# Nanobody mutations against a Pseudomonas DUF7683 domain-containing protein

The target is a DUF7683 domain-containing protein from Pseudomonas.

Target sequence: MTVFRAGKAPLKFEIHGAPTNSDDAVFETKLPTLTTEMLMPIMDWQSEADAVHSYLLTQEQASAIERLTAIPLPKDLELYISCHC

Starting nanobody (VHH), numbered sequentially along the chain: QVQLQESGGGLVQPGGSLRLSCTASESLPPGYVMGWYRQISGKERELVARINGRGTPIDYSDSVKGRFTITRDNTKNTVYLQMNSLKRGDTAVYYCNALEFIRFKKDNIWGQGTQVTVSS

The predicted pose of the binder on its target:
């Protein structure tokens, strides 16, 4: 709790993509309709506290997010989901 | 600063097995990806296997699929690489890696490496 103020505002999520052989992201998309509740089963998070970290997506997780959001995601990049609280 | 300590390397005959271990000096947040990379002499460092914070493998290189298994024990802050059916082409320095994506970049922590030599 103390890292963030006890917030009532929902978390906002985004995805960054970086090539396997580079540390720098070359792709970014915001996912304004995606909620923590929608991500919980996809990410297999144990609680909402897990949502504040960044995660490398598996291909299955990325496909599930594409289906939920209708936003295409690059298949040739490593995709990281994070919140910008 | 988190440090990674590898162990378990050594000399083994073709067809043999080794288990590498890598222990983090402190608990890592669940978003950290841990993995093994290797550097074959004269080549660039290459991915071997990666595992997420929940203990689910993310990927294996094609050259090791079916022979190597990555696992993770978060109660010990340790990741393992079980290497079976070793071939001479697996000879390399094996590096443990921990990675977090933060501030729009991959932030990597590397171990010092452990030598694996497959020779008869």

All structures and binding effects described here come from computation, not measurement.

## Trial 1: F101A

With F101A in CDR3, the binder is predicted to bind much more weakly than the starting design. F101 packs against target H16, A25 and Y80, and its backbone hydrogen-bonds to target S54. The alanine variant has no reliable modelled pose. A methyl group probably cannot fill the space that the ring occupies.

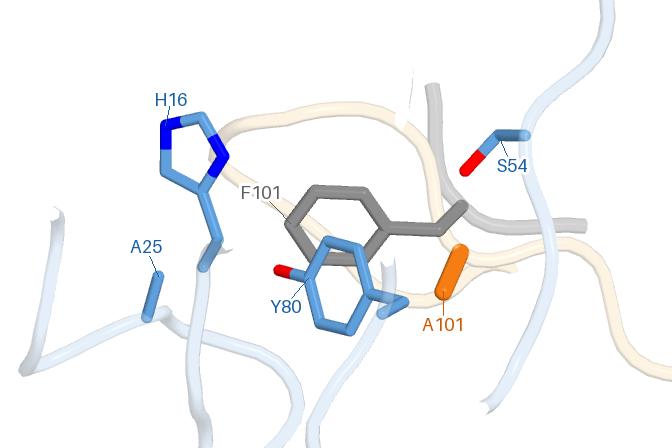
F101A near target H16, A25, S54 and Y80, with the old side chain in gray, the new one in orange and target residues in blue. The close-ups each come from a single predicted structure, whose polar contacts are dashed; some don't hold up in repeat predictions, and the text doesn't count them.

## Trial 2: F101Y and K106T

Combining F101Y and K106T in CDR3 makes predicted binding far weaker. The original K106 hydrogen-bonds to the target backbone at P19, T20 and S22, pairs backbone to backbone with D23, packs on D23 and Y80, and forms a salt bridge with E78. Threonine lacks lysine's reach and charge, but the variant's pose is uncertain and this trial cannot separate the mutations.

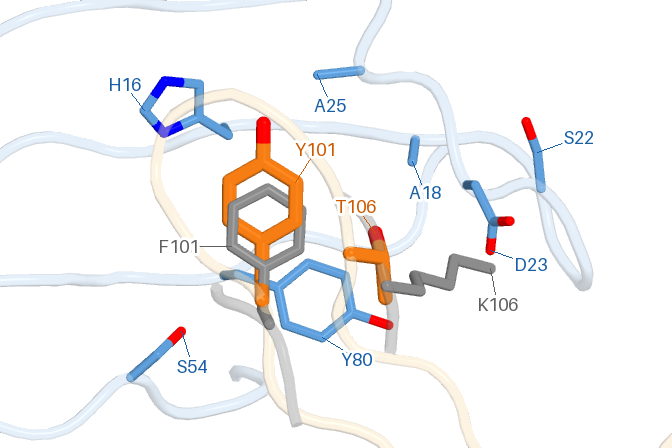
F101Y and K106T with target H16, A18, S22, D23, A25, S54 and Y80.

## Trial 3: F101Y

F101Y alone is predicted to bind more weakly. The tyrosine keeps target Y80, reaches L56 and hydrogen-bonds to E78, but gives up H16, A25 and S54. Binder L99 also loses its packing on target Y80. The hydroxyl seems to reposition the ring at a cost the new bond does not repay. The larger drop in trial 2 suggests that K106T does harm of its own.

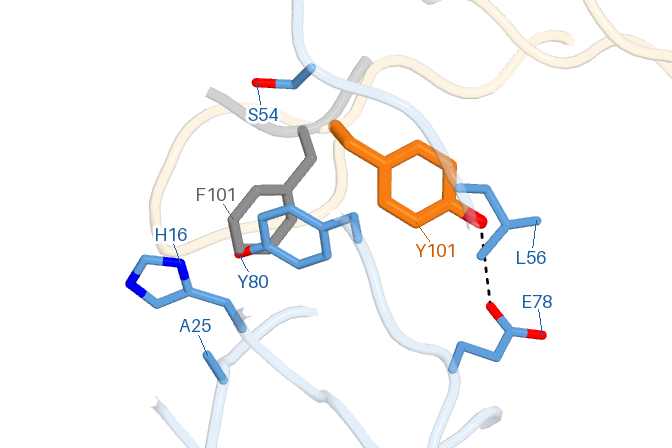
F101Y with target H16, A25, S54, L56, E78 and Y80.

## Trial 4: D107Y

D107Y in CDR3 gives stronger predicted binding and becomes the running best. Neither side chain touches the target consistently, and binder K106 loses its bond to target T20, so the contacts do not explain the gain. Removing a negative charge close to an acidic stretch of the target may help.

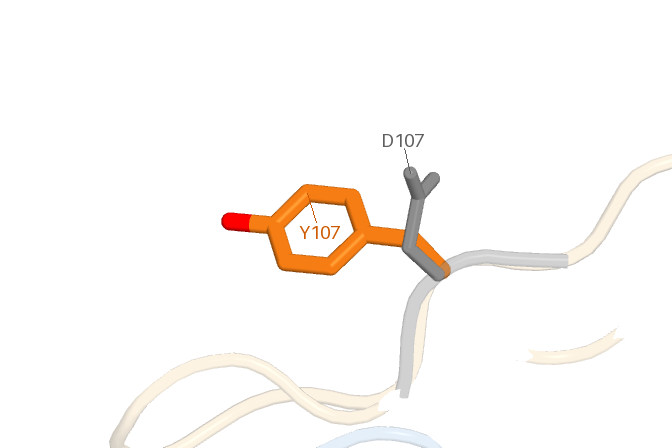
D107Y, with no target residue close enough to be drawn.

## Trial 5: F101L

The F101L variant is predicted to bind far more weakly than the running best. Leucine keeps the backbone bond to target S54 and packs on S54, Y55, L56 and Y80, but leaves H16 and A25. Binder R103 gains a salt bridge to target E14, while binder L99 and F104 lose target Y80 and E28, respectively. Hydrophobicity alone appears insufficient here, perhaps because a branched side chain cannot span the surface that a flat ring covers.

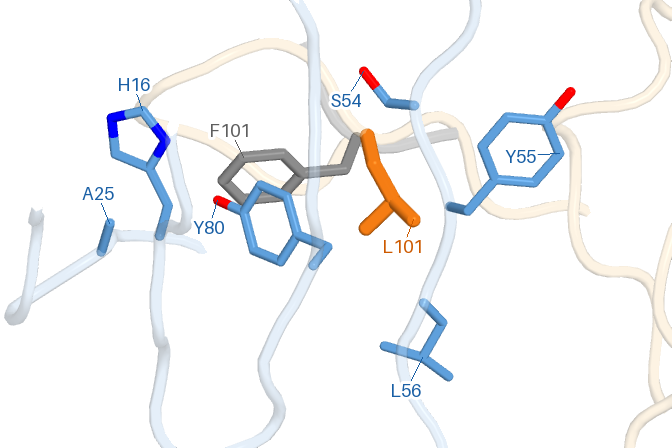
F101L with target H16, A25, S54, Y55, L56 and Y80.

## Trial 6: P30S and F101L

Predicted binding is again much weaker when P30S in CDR1 accompanies F101L. Serine trades proline's packing on target H53 for a hydrogen bond to Y55, and leucine sits as before. Binder R103 picks up target E14 and Y80, but binder L99 and K106 stop packing on Y80, and K105 on target D23. F101L alone already causes a large drop, so P30S can only be said not to rescue it.

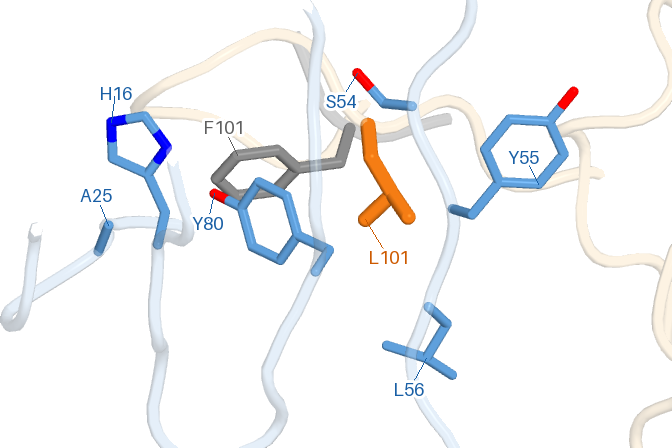
F101L with target H16, A25, S54, Y55, L56 and Y80.

## Trial 7: P30Y and F101W

P30Y with F101W is predicted to bind far more weakly. Larger aromatics replace the residues that meet target H53 and the H16–Y80 surface, and no dependable pose emerges. Crowding is plausible, but the loss cannot be assigned to either mutation.

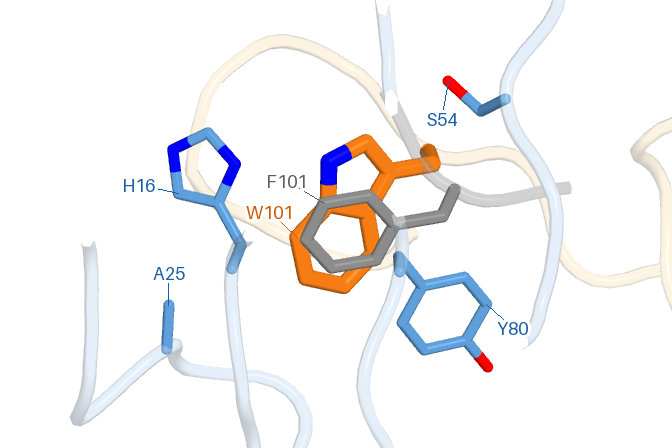
F101W with target H16, A25, S54 and Y80.

## Trial 8: R103T

R103T in CDR3 makes predicted binding weaker. The arginine has no lasting target contact, whereas threonine packs on target H16 and hydrogen-bonds through its backbone to H16 and Y80. Binder P29, P30 and F101 also gain packing on target H53, Y55 and L56, respectively. However, binder F101 and F104 both lose target H16, and L99 loses Y80. The new contacts may displace more valuable ones, and the lost positive charge could matter too.

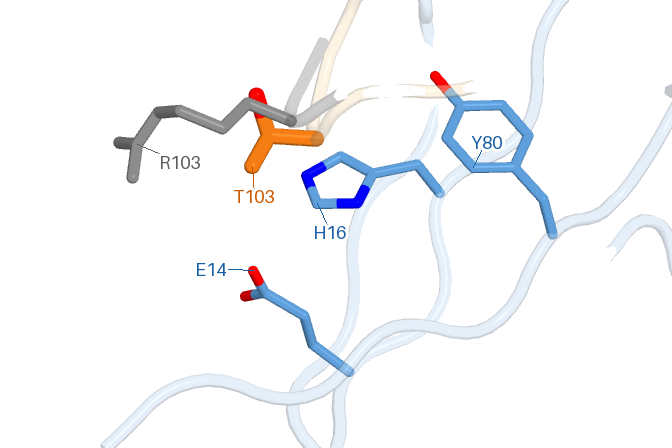
R103T with target E14, H16 and Y80.

## Trial 9: G31M

With G31M in CDR1, the design is predicted to bind more weakly. Glycine only grazes the target's H53–Y55 loop. Methionine packs on H53, but binder P30 loses that same partner, and F104 loses target E28. Binder R50, I58 and K106 gain contacts with target L56, T58 and T20, respectively, without making up the difference. A side chain here may simply compete with the neighboring proline.

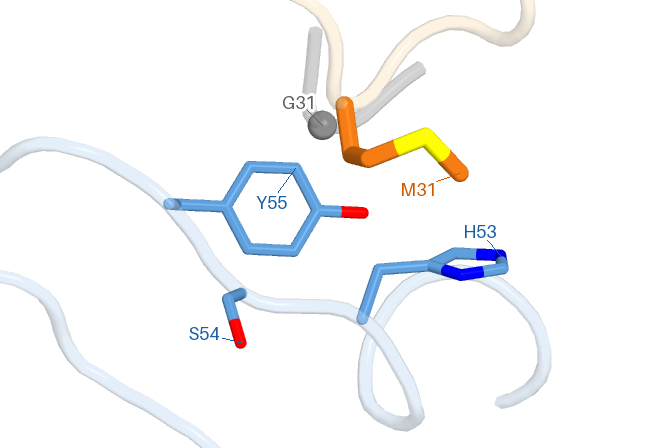
G31M with target H53, S54 and Y55.

## Trial 10: K105S

Predicted binding is about the same with K105S in CDR3, so the running best stands. Lysine packs on target D23 and forms a salt bridge with D24, while serine just hydrogen-bonds to D24. Binder F104 loses target E28. A neutral hydrogen-bond donor appears adequate at this position.

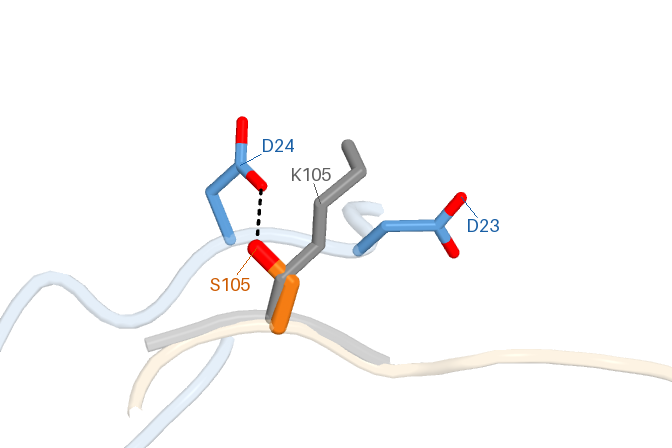
K105S with target D23 and D24.

## Trial 11: R50Y and F101Y

R50Y in CDR2, together with F101Y, leaves predicted binding much weaker. The salt bridge from R50 to target E78 gives way to a glancing contact. Y101 hydrogen-bonds to E78 and packs on L56 and Y80, again abandoning H16 and A25. Binder R103 gains target E14, H16 and Y80, while the L99, K105 and K106 packing losses of trial 6 recur. The drop exceeds that of F101Y alone, which hints that R50's charge matters, although the parent designs differ.

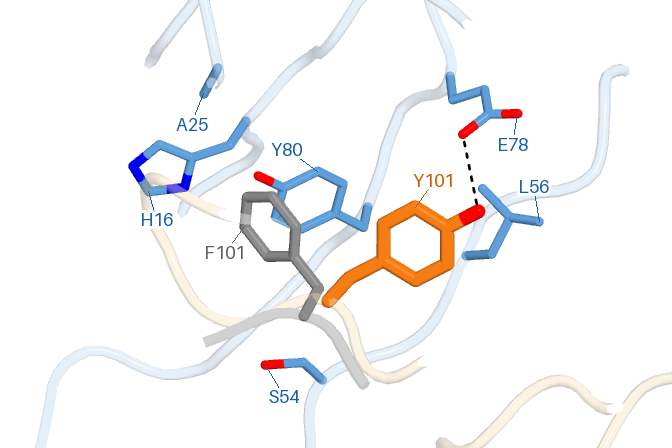
F101Y with target H16, A25, S54, L56, E78 and Y80.

## Trial 12: F101Q and K106W

The F101Q and K106W variant is predicted to bind much more weakly. It puts a polar amide in place of the ring on target H16 and Y80, and a bulky neutral ring in place of the amine near target E78. Both are plausible mismatches, but the pose is too uncertain to show what either does.

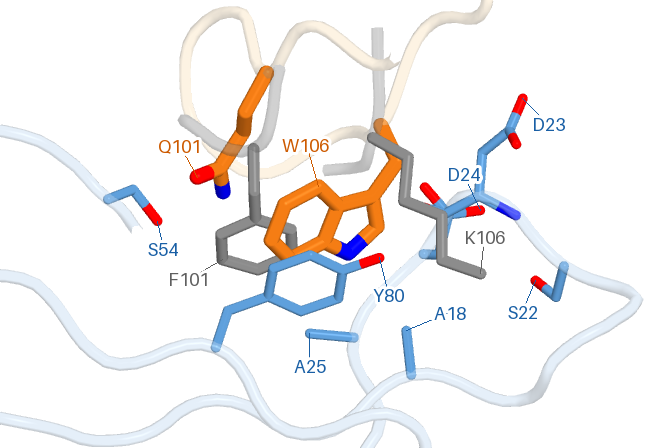
F101Q and K106W, laid onto the earlier design's pose, with target A18, S22, D23, D24, A25, S54 and Y80.

## Trial 13: K106R

Predicted binding becomes far weaker with K106R. Arginine retains the bonds to the target backbone at P19, S22 and D23 and the salt bridge with E78. It adds a salt bridge with D23 and hydrogen-bonds to Y80 instead of packing on it. These contacts do not account for so large a loss. Possibly lysine's compact amine fits among the loop's carbonyls better than a broad, flat guanidinium group.

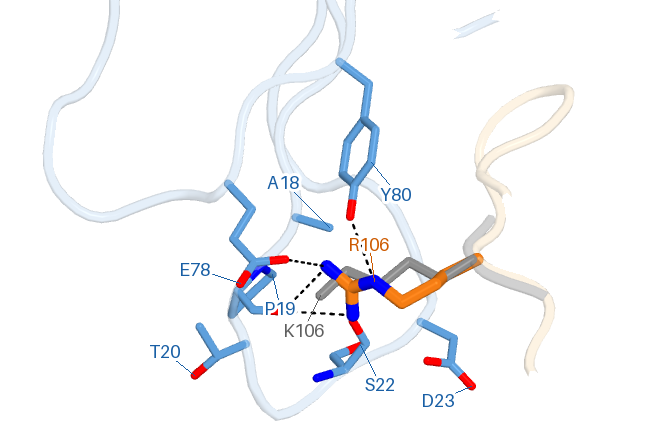
K106R with target A18, P19, T20, S22, D23, E78 and Y80.

## Trial 14: F104G and K105R

With F104G and K105R in CDR3, the design is predicted to bind more tightly, and both mutations join the running best. Glycine gives up packing on target H16 and E28 but keeps the backbone pairing with A25. Arginine preserves lysine's contacts with target D23 and D24 and adds a salt bridge to D23. Glycine may relax the loop, and arginine may cover the acidic pair better, but their contributions cannot be separated.

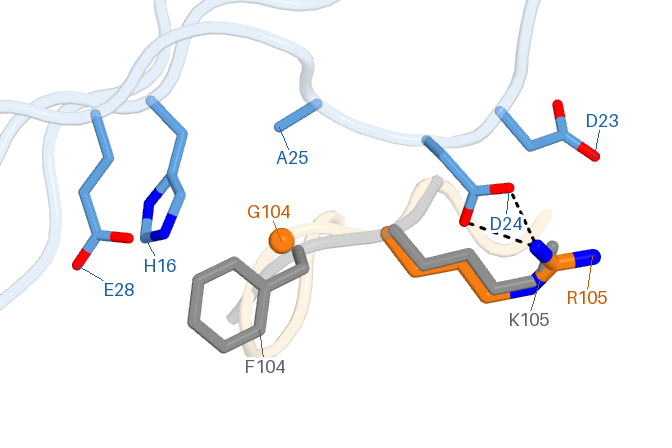
F104G and K105R with target H16, D23, D24, A25 and E28.

## Trial 15: L99Q and N108H

L99Q and N108H in CDR3 make predicted binding stronger, and the pair is carried forward. Glutamine replaces leucine's packing on target Y80 with a hydrogen bond. Histidine hydrogen-bonds to target D23, which asparagine only brushes in the preceding design. Binder R54 shifts its packing from target Q46 to D44, and R105 loses its salt bridge to D23. Polar partners seem to suit these sites, though neither mutation is tested alone.

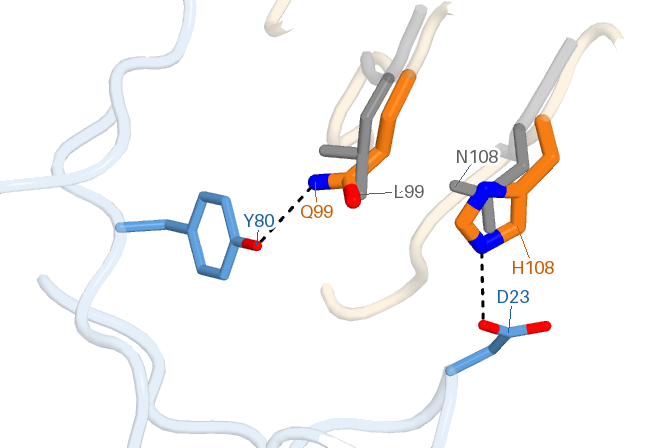
L99Q and N108H with target D23 and Y80.

## Trial 16: G31A and R105K

G31A with R105K is predicted to bind more weakly than the running best. Like methionine, alanine packs on target H53 while binder P30 loses it. Lysine keeps the salt bridge to target D24 but not the packing on D23, and binder R54 swaps target D44 for D50. The repeated displacement of P30 suggests that position 31 has little room, but R105K may share the responsibility.

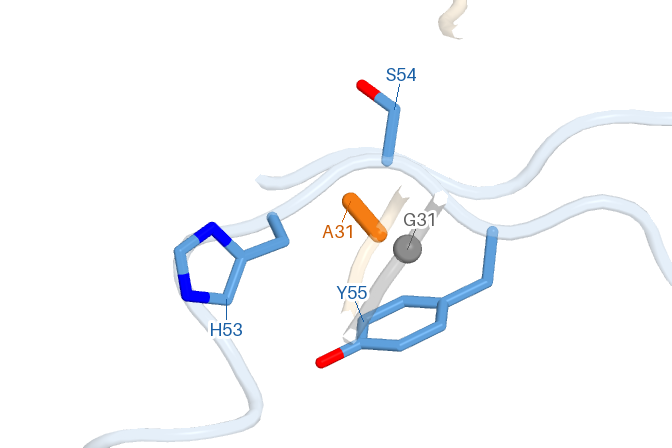
G31A with target H53, S54 and Y55.

## The overall best design

The overall best comes from trial 15 and carries L99Q, F104G, K105R, D107Y and N108H, all in CDR3. It has a confidently modelled interface and is predicted to bind much more tightly than the starting design.

Final sequence: QVQLQESGGGLVQPGGSLRLSCTASESLPPGYVMGWYRQISGKERELVARINGRGTPIDYSDSVKGRFTITRDNTKNTVYLQMNSLKRGDTAVYYCNAQEFIRGRKYHIWGQGTQVTVSS

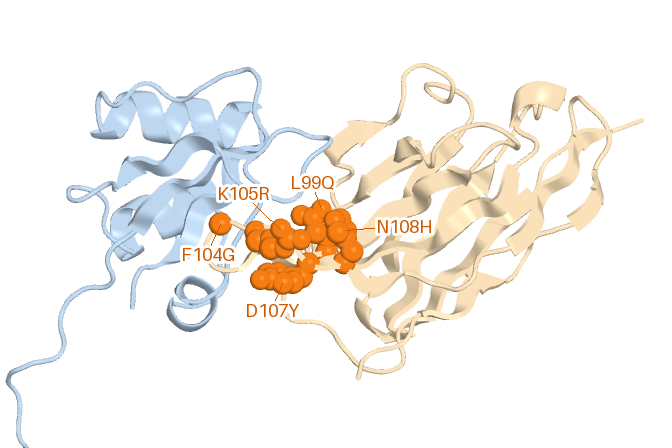
The final complex, with the target in pale blue, the binder in pale orange and side chains that differ from the start as orange spheres.

## What this target wants from a binder

The predictions favor an interface built around binder F101 and K106. Position 101 wants phenylalanine, lying on target H16, S54 and Y80. Position 106 wants lysine, which ties the target's P19–D23 loop to E78. Even the conservative mutations F101Y and K106R weaken predicted binding.

Around this core, the models favor polar and positive side chains. Binder R105 and H108 meet the target's acidic D23–D24 pair, and Q99 hydrogen-bonds to target Y80. Position 105 also tolerates serine, and position 104 can pair its backbone with target A25 without any side chain. Tyrosine is preferred to aspartate at 107, and arginine to threonine at 103, although neither preferred residue makes a steady contact.

Outside CDR3, binder R50 and R54 form salt bridges with target E78 and D44, P30 packs on target H53 and Y55, and V33 and I58 cover target L56. R54, V33 and I58 are never varied, so their importance is untested.

The predictions argue against replacing F101 or K106, adding a side chain at G31, or accepting new contacts that pull F101 off target H16 or P30 off target H53.